Q: What is the target, and where does the binder sit?

A: It is a YdhG-like domain-containing protein from Actinomycetota. The site spans several strands, their adjoining loops and an arginine-bearing helix. All structures and outcomes here come from modelling, with no experimental check.

Q: The target sequence is MARDEVDAYLAAVPEPQRGTLMIVRARILDVLHDPEDSLTGRQPEECITYGIPTVKVEGRSIAGYAAYTRHCSYFPMSGAVLGKLEAELVGYITSRGTLRFAVDAPLSAELVRQLVRARQQDVLARGR

The starting design, a 78-residue minibinder, is VTEEQEAQLRQIWLDLFQDAADDLYEDITETNGTSDDDITTRVLDQGMTREEFIAFFVQEHRDEFREFMRLEYPELFQ

Modelled complex:
């Protein structure tokens, strides 16, 4: 199943990135399972898209994450997300579609909550 | 989809995901391919430039790219 592919991706990732991404994965899913933070109330699904672990809700990509040798990355899936969080992202390397973080420093639960909520708001604002 | 709309879709995708392709390329070329996967092997054996790899990455994931864009920008598929 598609979750099995995400598990396989993570099993092949070396430490410390594997542990770091497992924390970020759990934090993304916690936001989408929490009735206070899930804006649709629909169950998230995990898959691989573009070779990257991705979390979707009703077919729409909400977040992705990946490990590289020297950093990890979070993918907000929209150009409208990171700009809303500039103050919270001070000290991170970012582009329109990518937030880098250190291999041993998972994004905090609060920052992940803000990222996932902003993407959900972006999805709803596009008139789905 | 017109040629102008296709160019818009490609540029939007690159804005969001070009960094993922760049990071993978840098990881492969800086570490001399510590991973044994097929993409790593192709980059090293073929001596791909960064630009060649980005084009390959887009083409390799073209179905996923179009599905993503159909959901995100349905107006460009009119």
């Amino acid at each position: 199943m598609a979750r099995d592919e995400v598990d396989a991706y993570l099993a092949a990732v070396p430490e410390p990135q594997r542990g770091t991404l497992m924390i970020v994965r759990a934090r993304i899913l916690d936001v989408l399972h929490d009735p206070e933070d899930s804006l649709t109330g629909r169950q998230p699904e995990e898959c691989i898209t573009y070779g990257i672990p991705t979390v979707k809700v009703e077919g729409r990509s909400i977040a992705g994450y990946a490990a590289y040798t020297r950093h990890c990355s979070y993918f907000p899936m929209s150009g409208a997300v990171l700009g809303k969080l500039e103050a919270e992202l001070v000290g991170y390397i970012t582009s329109r579609g990518t937030l880098r973080f250190a291999v041993d420093a998972p994004l905090s639960a609060e920052l992940v909550r803000q990222l996932v909520r902003a993407r959900q708001q972006d999805v709803l604002a596009r008139g789905r | 989809v017109t040629e102008e709309q296709e160019a818009q879709l490609r540029q939007i995708w690159l804005d969001l995901f070009q960094d993922a392709a760049d990071d993978l390329y840098e990881d492969i070329t800086e570490t001399n391919g510590t991973s044994d996967d097929d993409i790593t092997t192709r980059v090293l054996d073929q001596g791909m430039t960064r630009e060649e790899f980005i084009a390959f990455f887009v083409q390799e994931h073209r179905d996923e790219f179009r599905e993503f864009m159909r959901l995100e920008y349905p107006e460009l598929f009119q």

Each mutant is made from the incumbent, the best design so far, and compared with it. What do the binder replacements Ala20→Leu, Asp27→Ala and Phe68→Met do together?

A: They are computed to be unfavorable. In helix 1, Leu20 meets the target's Phe75 as alanine does, but Ala27 cannot make aspartate's hydrogen bonds to target Thr69. In helix 3, Met68 trades the target's Ser61 and Met77 for Tyr50. Either loss could matter, and the starting design stays.

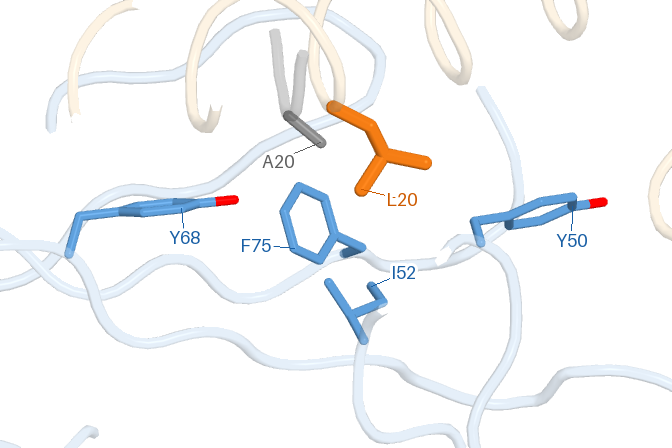
Ala20→Leu near Tyr50, Ile52, Tyr68 and Phe75, with the old side chain gray, the new one orange and target residues blue. Only one of the repeated predictions is pictured each time, with dashes for its possible hydrogen bonds; the discussion ignores those that don't recur across predictions.

Q: What about Leu71→Gly in helix 3 with Tyr73→His in the following loop?

A: Predicted binding is about unchanged, so neither is kept. Gly71 swaps leucine's packing against target Arg60 for a backbone hydrogen bond to it. His73 only grazes target Arg126, which tyrosine rests against.

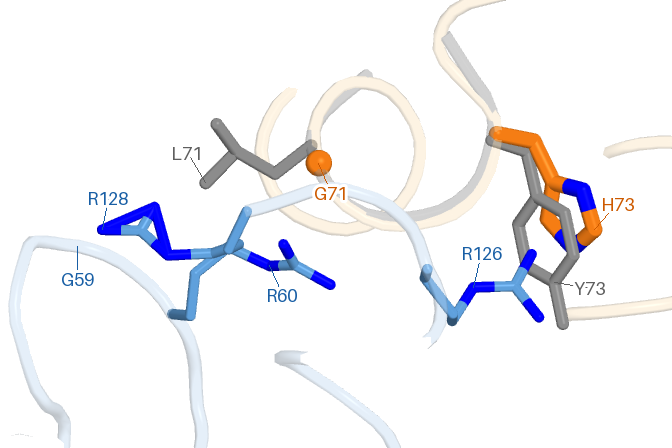
Leu71→Gly and Tyr73→His with the target's Gly59, Arg60, Arg126 and Arg128.

Q: And Phe17→Glu with Asp23→Ser, both in helix 1?

A: This mutant is a far poorer predicted binder, with no reliable placement. Phe17 normally lies against the target's Tyr50 and Met77, a greasy setting ill suited to a charge. Serine also cannot reproduce Asp23's salt bridge to target Arg100. Both may contribute.

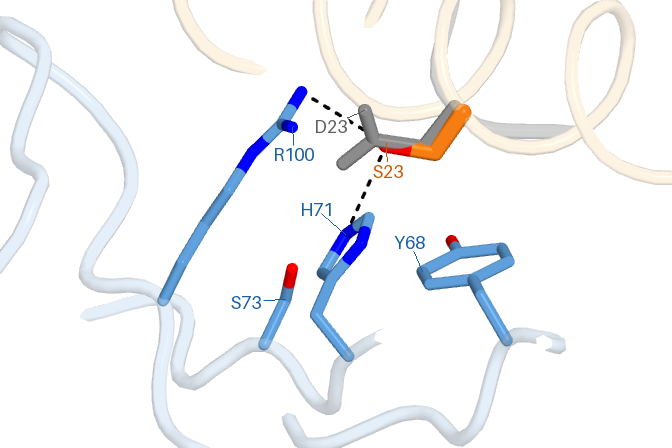
Asp23→Ser with the target's Tyr68, His71, Ser73 and Arg100.

Q: How do Asp19→Ser in helix 1 and Leu71→Gln fare?

A: The pair is computed to be unfavorable. Ser19 keeps the hydrogen bond to target Ser95 but loses the one to Thr98, while Gln71 merely brushes the target's Gly59 and Arg60. Their effects cannot be separated.

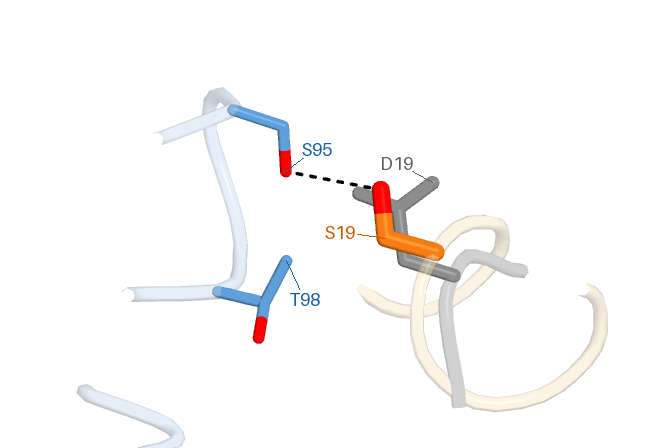
Asp19→Ser with the target's Ser95 and Thr98.

Q: What happens with Leu16→Ala, in helix 1?

A: It is computed to be strongly unfavorable, and the complex becomes uncertain. Leucine nestles against the target's Met77 and Ser78, and alanine is probably too short to fill that space.

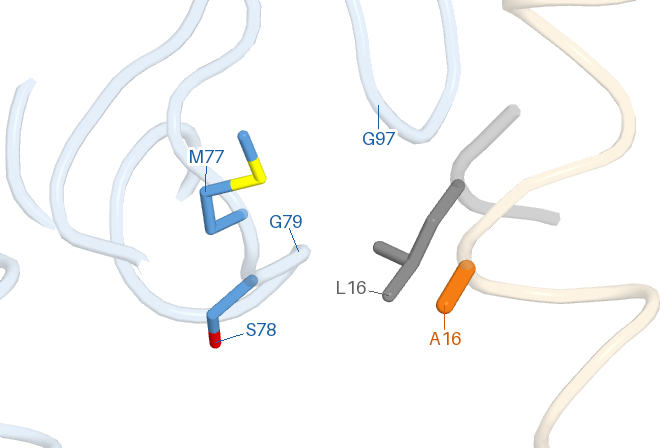
Leu16→Ala with the target's Met77, Ser78, Gly79 and Gly97.

Q: And Asp27→Glu with Leu71→Ile?

A: They give a poorer predicted binder. Glu27 still hydrogen-bonds to target Thr69, and Ile71 still leans on target Arg60. Binder Glu64 loses its packing with target Thr49, but the contacts offer no clear explanation.

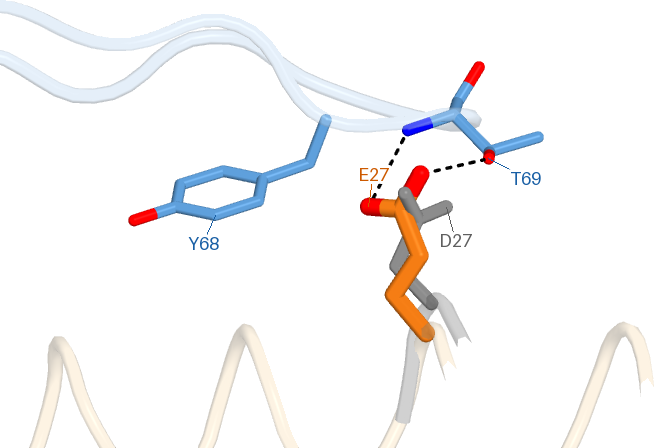
Asp27→Glu with the target's Tyr68 and Thr69.

Q: What does Tyr73→Asn do alone?

A: The replacement is computed to be unfavorable. Asparagine hardly reaches target Arg126, against which tyrosine packs. Histidine also loses that packing, with no net cost alongside Gly71, so this is at best a partial explanation.

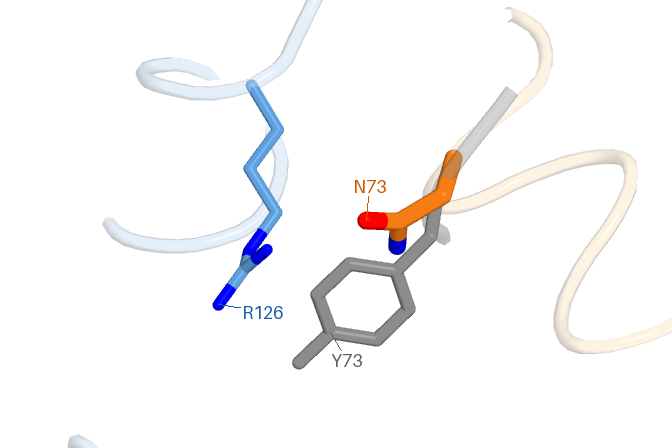
Tyr73→Asn with the target's Arg126.

Q: How about Leu16→Met, with Phe65→Leu and Glu72→Gln in helix 3?

A: The result is a much poorer predicted binder that finds no dependable position. Glutamine removes the charge that pairs Glu72 with the target's Arg60, Arg119 and Arg126. That is a plausible cause, but the sensitive Leu16 changes too, as does Phe65 at the fringe of target Tyr50.

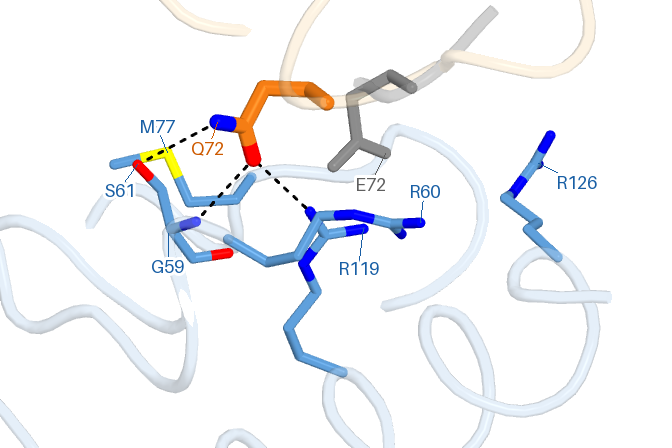
Glu72→Gln with target residues including Arg60, Arg119 and Arg126.

Q: And Ala20→Met by itself?

A: It is computed to be roughly neutral and is not kept. The long, flexible side chain adds the target's Tyr50 and Ile52 to alanine's contact with Phe75. Binder Asp19, Asp23 and Asp27 each lose some packing, which may offset the gain.

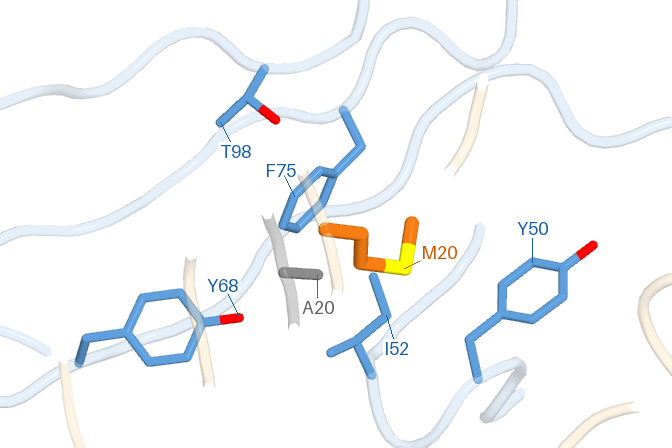
Ala20→Met with target residues including Tyr50, Ile52 and Phe75.

Q: What comes of Phe65→Gln, Phe68→Ala and Leu71→Met, all in helix 3?

A: Together they are computed to be highly unfavorable, leaving the binding mode unresolved. Alanine removes the ring that covers the target's Ser61 and Met77. Losing both phenylalanines might also loosen the binder's own packing, though no replacement is isolated.

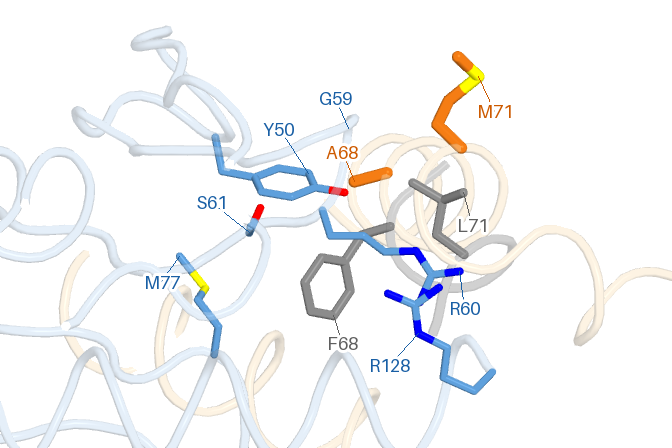
Phe68→Ala and Leu71→Met with target residues including Arg60, Ser61 and Met77.

Q: What about Phe65→Met?

A: This mutant is a better predicted binder and becomes the incumbent. Both side chains only skim target Tyr50. Binder Asp15 even loses its salt bridge to target Arg96, and binder Phe57 its packing on Tyr50, so the contacts do not explain the gain.

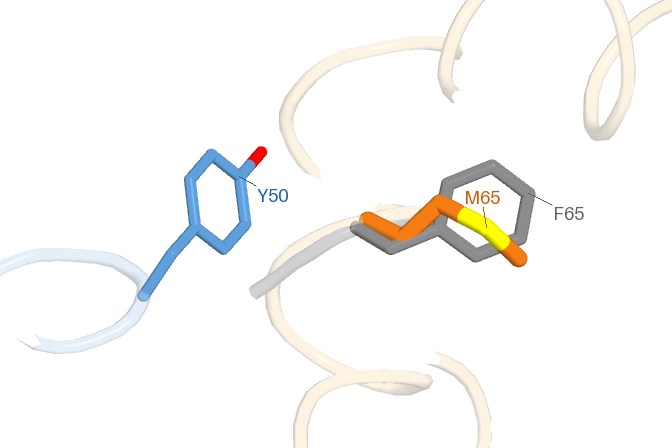
Phe65→Met with the target's Tyr50.

Q: And Phe17→Ala?

A: It is computed to be very unfavorable, with no trustworthy docked arrangement. In the incumbent, the ring sits among the target's Tyr50, Phe75 and Met77. Since the mutant carrying Glu17 also fares badly, this spot seems to need hydrophobic bulk.

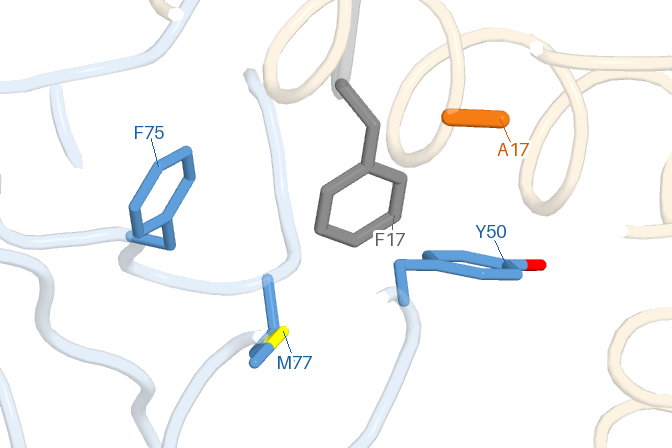
Phe17→Ala with the target's Tyr50, Phe75 and Met77.

Q: How does the binder respond to Ala20→Ile, Glu64→Thr and Glu72→Arg?

A: It becomes a far poorer predicted binder, and its position is unclear. Arg72 would put positive charge among the target's arginines. Helix 3's Glu64 normally packs against the target's Thr49 and Tyr50 and hydrogen-bonds to the Tyr50 backbone. Threonine and isoleucine, both branched near the backbone, also suit helices less well than the residues they replace. Any of these could contribute.

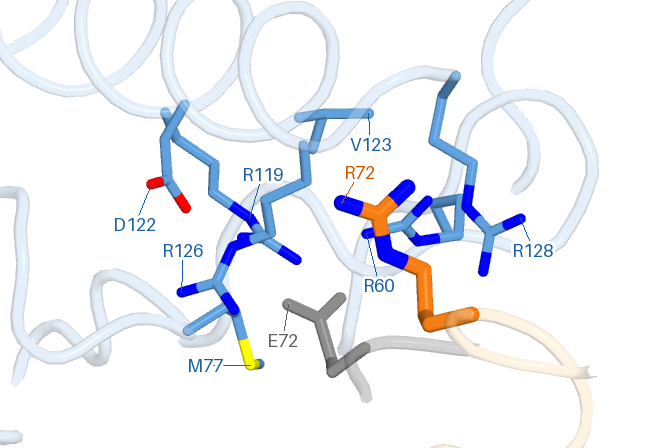
Glu72→Arg, with the mutant laid onto the earlier design's pose, near the target's Arg60, Arg119, Asp122 and Arg126.

Q: What does Trp13→Val do in helix 1?

A: The computed effect is strongly unfavorable. In the incumbent, tryptophan both stacks against and hydrogen-bonds to target Tyr50, whereas valine makes no lasting contact. Binder Phe17 also loses target Met77, suggesting that the large ring supports the surrounding interface.

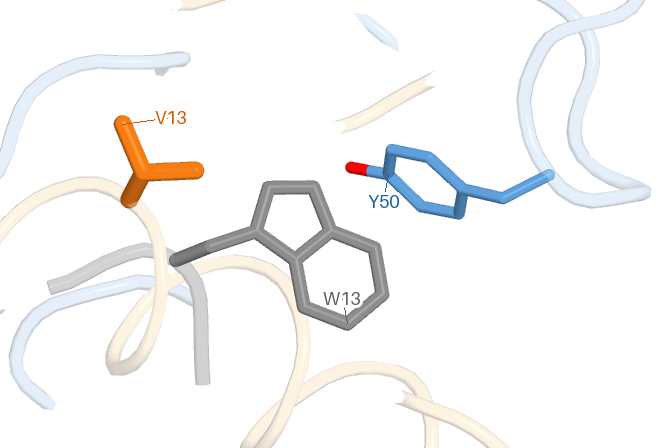
Trp13→Val with the target's Tyr50.

Q: And Gln8→Arg in helix 1, with Leu71→Gly and Tyr73→His?

A: The combination is computed to be favorable, and all three are kept. Gly71 again replaces packing with a backbone hydrogen bond to target Arg60, while position 73 only grazes target Arg126 before and after. Neither Gln8 nor Arg8 steadily touches the target. The other two replacements are neutral in the starting design, but Met65 is now present too, so Arg8 cannot take sole credit.

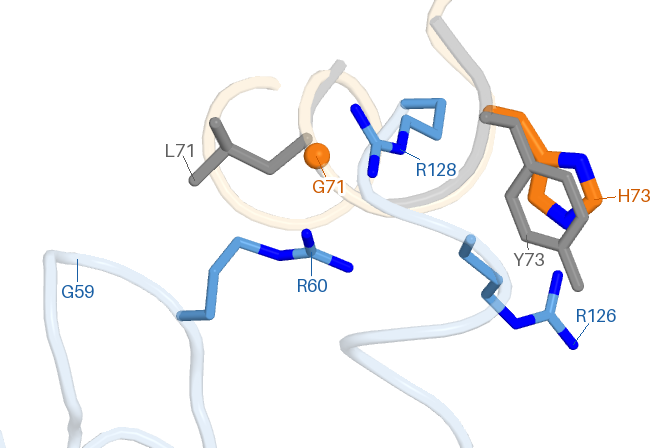
Leu71→Gly and Tyr73→His beside the target's Gly59, Arg60, Arg126 and Arg128.

Q: What about Val1→Pro at the N-terminus with Phe56→Tyr in helix 3?

A: They make a better predicted binder, which takes over as incumbent. Neither position holds a contact with the target, before or after. An effect on the binder's own fold is possible, but the interface gives no explanation.

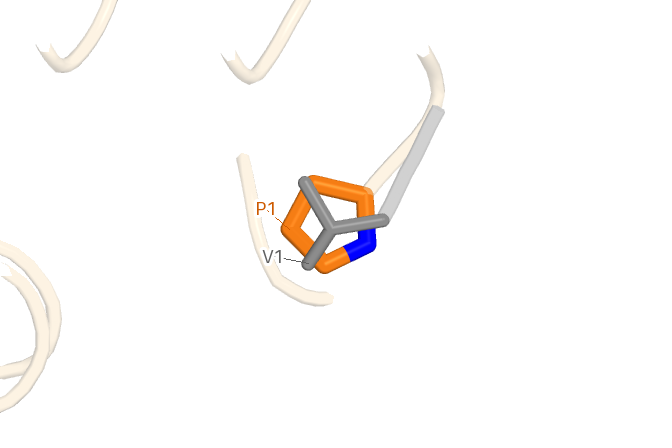
Val1→Pro, with no target residue close enough to be drawn.

Q: How do Ala20→Trp, Glu64→Tyr and Phe68→Ala fare?

A: This set is computed to be severely unfavorable, and no convincing complex emerges. Tryptophan may crowd the target's Phe75, tyrosine may disrupt Glu64's fit against target Tyr50, and alanine again strips the ring from target Met77. The individual costs are unknown.

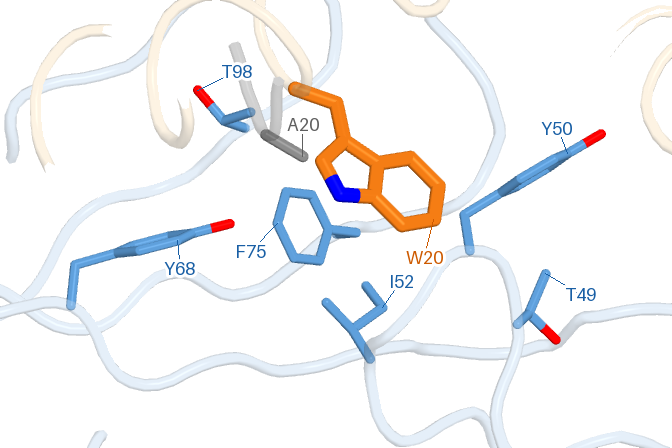
Ala20→Trp with target residues including Tyr50, Ile52, Tyr68 and Phe75.

Q: And Ala20→Met with Ala21→Ile in helix 1 and Ser35→Pro in a loop?

A: The mutant is a better predicted binder, and all three carry forward. Met20 again reaches the target's Tyr50, Ile52 and Phe75, while positions 21 and 35 make no steady target contact. Binder Thr31 gains packing on target Thr69, though Asp19 and Glu64 each give up a hydrogen bond. Met20 alone is neutral in the starting design, so the gain may depend on its companions or on earlier replacements.

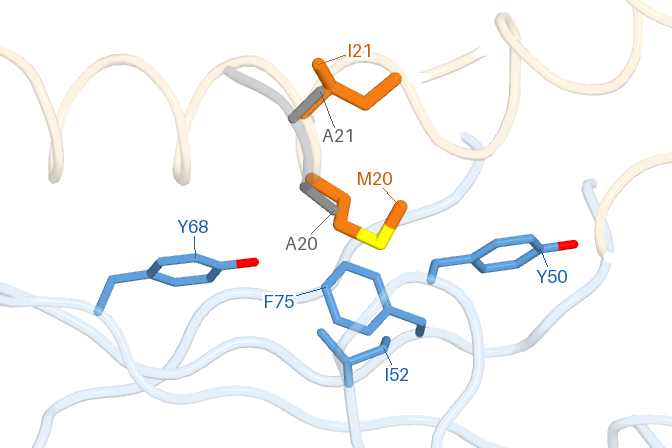
Ala20→Met and Ala21→Ile with the target's Tyr50, Ile52, Tyr68 and Phe75.

Q: Which design is best overall?

A: That last mutant, a far better predicted binder than the start, with a confidently modelled interface. It carries Pro1, Arg8, Met20, Ile21, Pro35, Tyr56, Met65, Gly71 and His73, and its sequence is PTEEQEARLRQIWLDLFQDMIDDLYEDITETNGTPDDDITTRVLDQGMTREEFIAYFVQEHRDEMREFMRGEHPELFQ

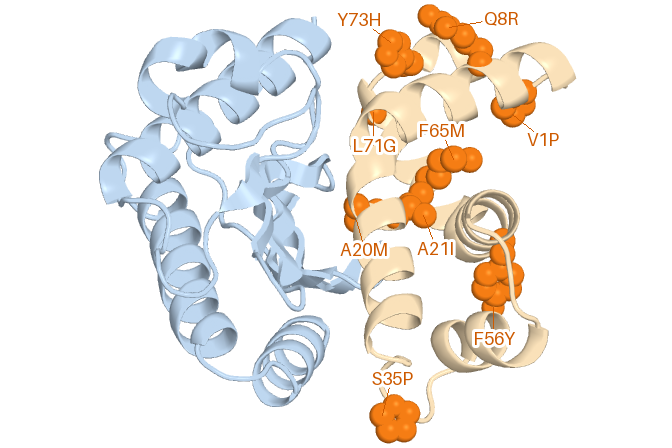
The final complex, with the target pale blue, the binder pale orange and side chains that differ from the start as orange spheres.

Q: What does this target want from a binder?

A: The predictions favor large hydrophobic side chains over the target's Tyr50, Phe75, Met77 and Ser78. Binder Trp13, Leu16 and Phe17 have the clearest support, since shrinking any one is very costly. Phe68 appears to help, and flexible methionine fits at position 20.

Around that patch, they favor keeping acidic binder residues: Asp23 by target Arg100, Asp27 by Thr69, Glu64 by the Tyr50 backbone, and Glu72 among Arg60, Arg119 and Arg126. That evidence is less direct, because these change only in combinations. Glycine serves at position 71 through its backbone, and several retained replacements lie off the interface, so added contacts are not the only route to a predicted gain.

The predictions argue against trimming the hydrophobic anchors, putting charge among them, and neutralizing or reversing the acids that face the target's arginines.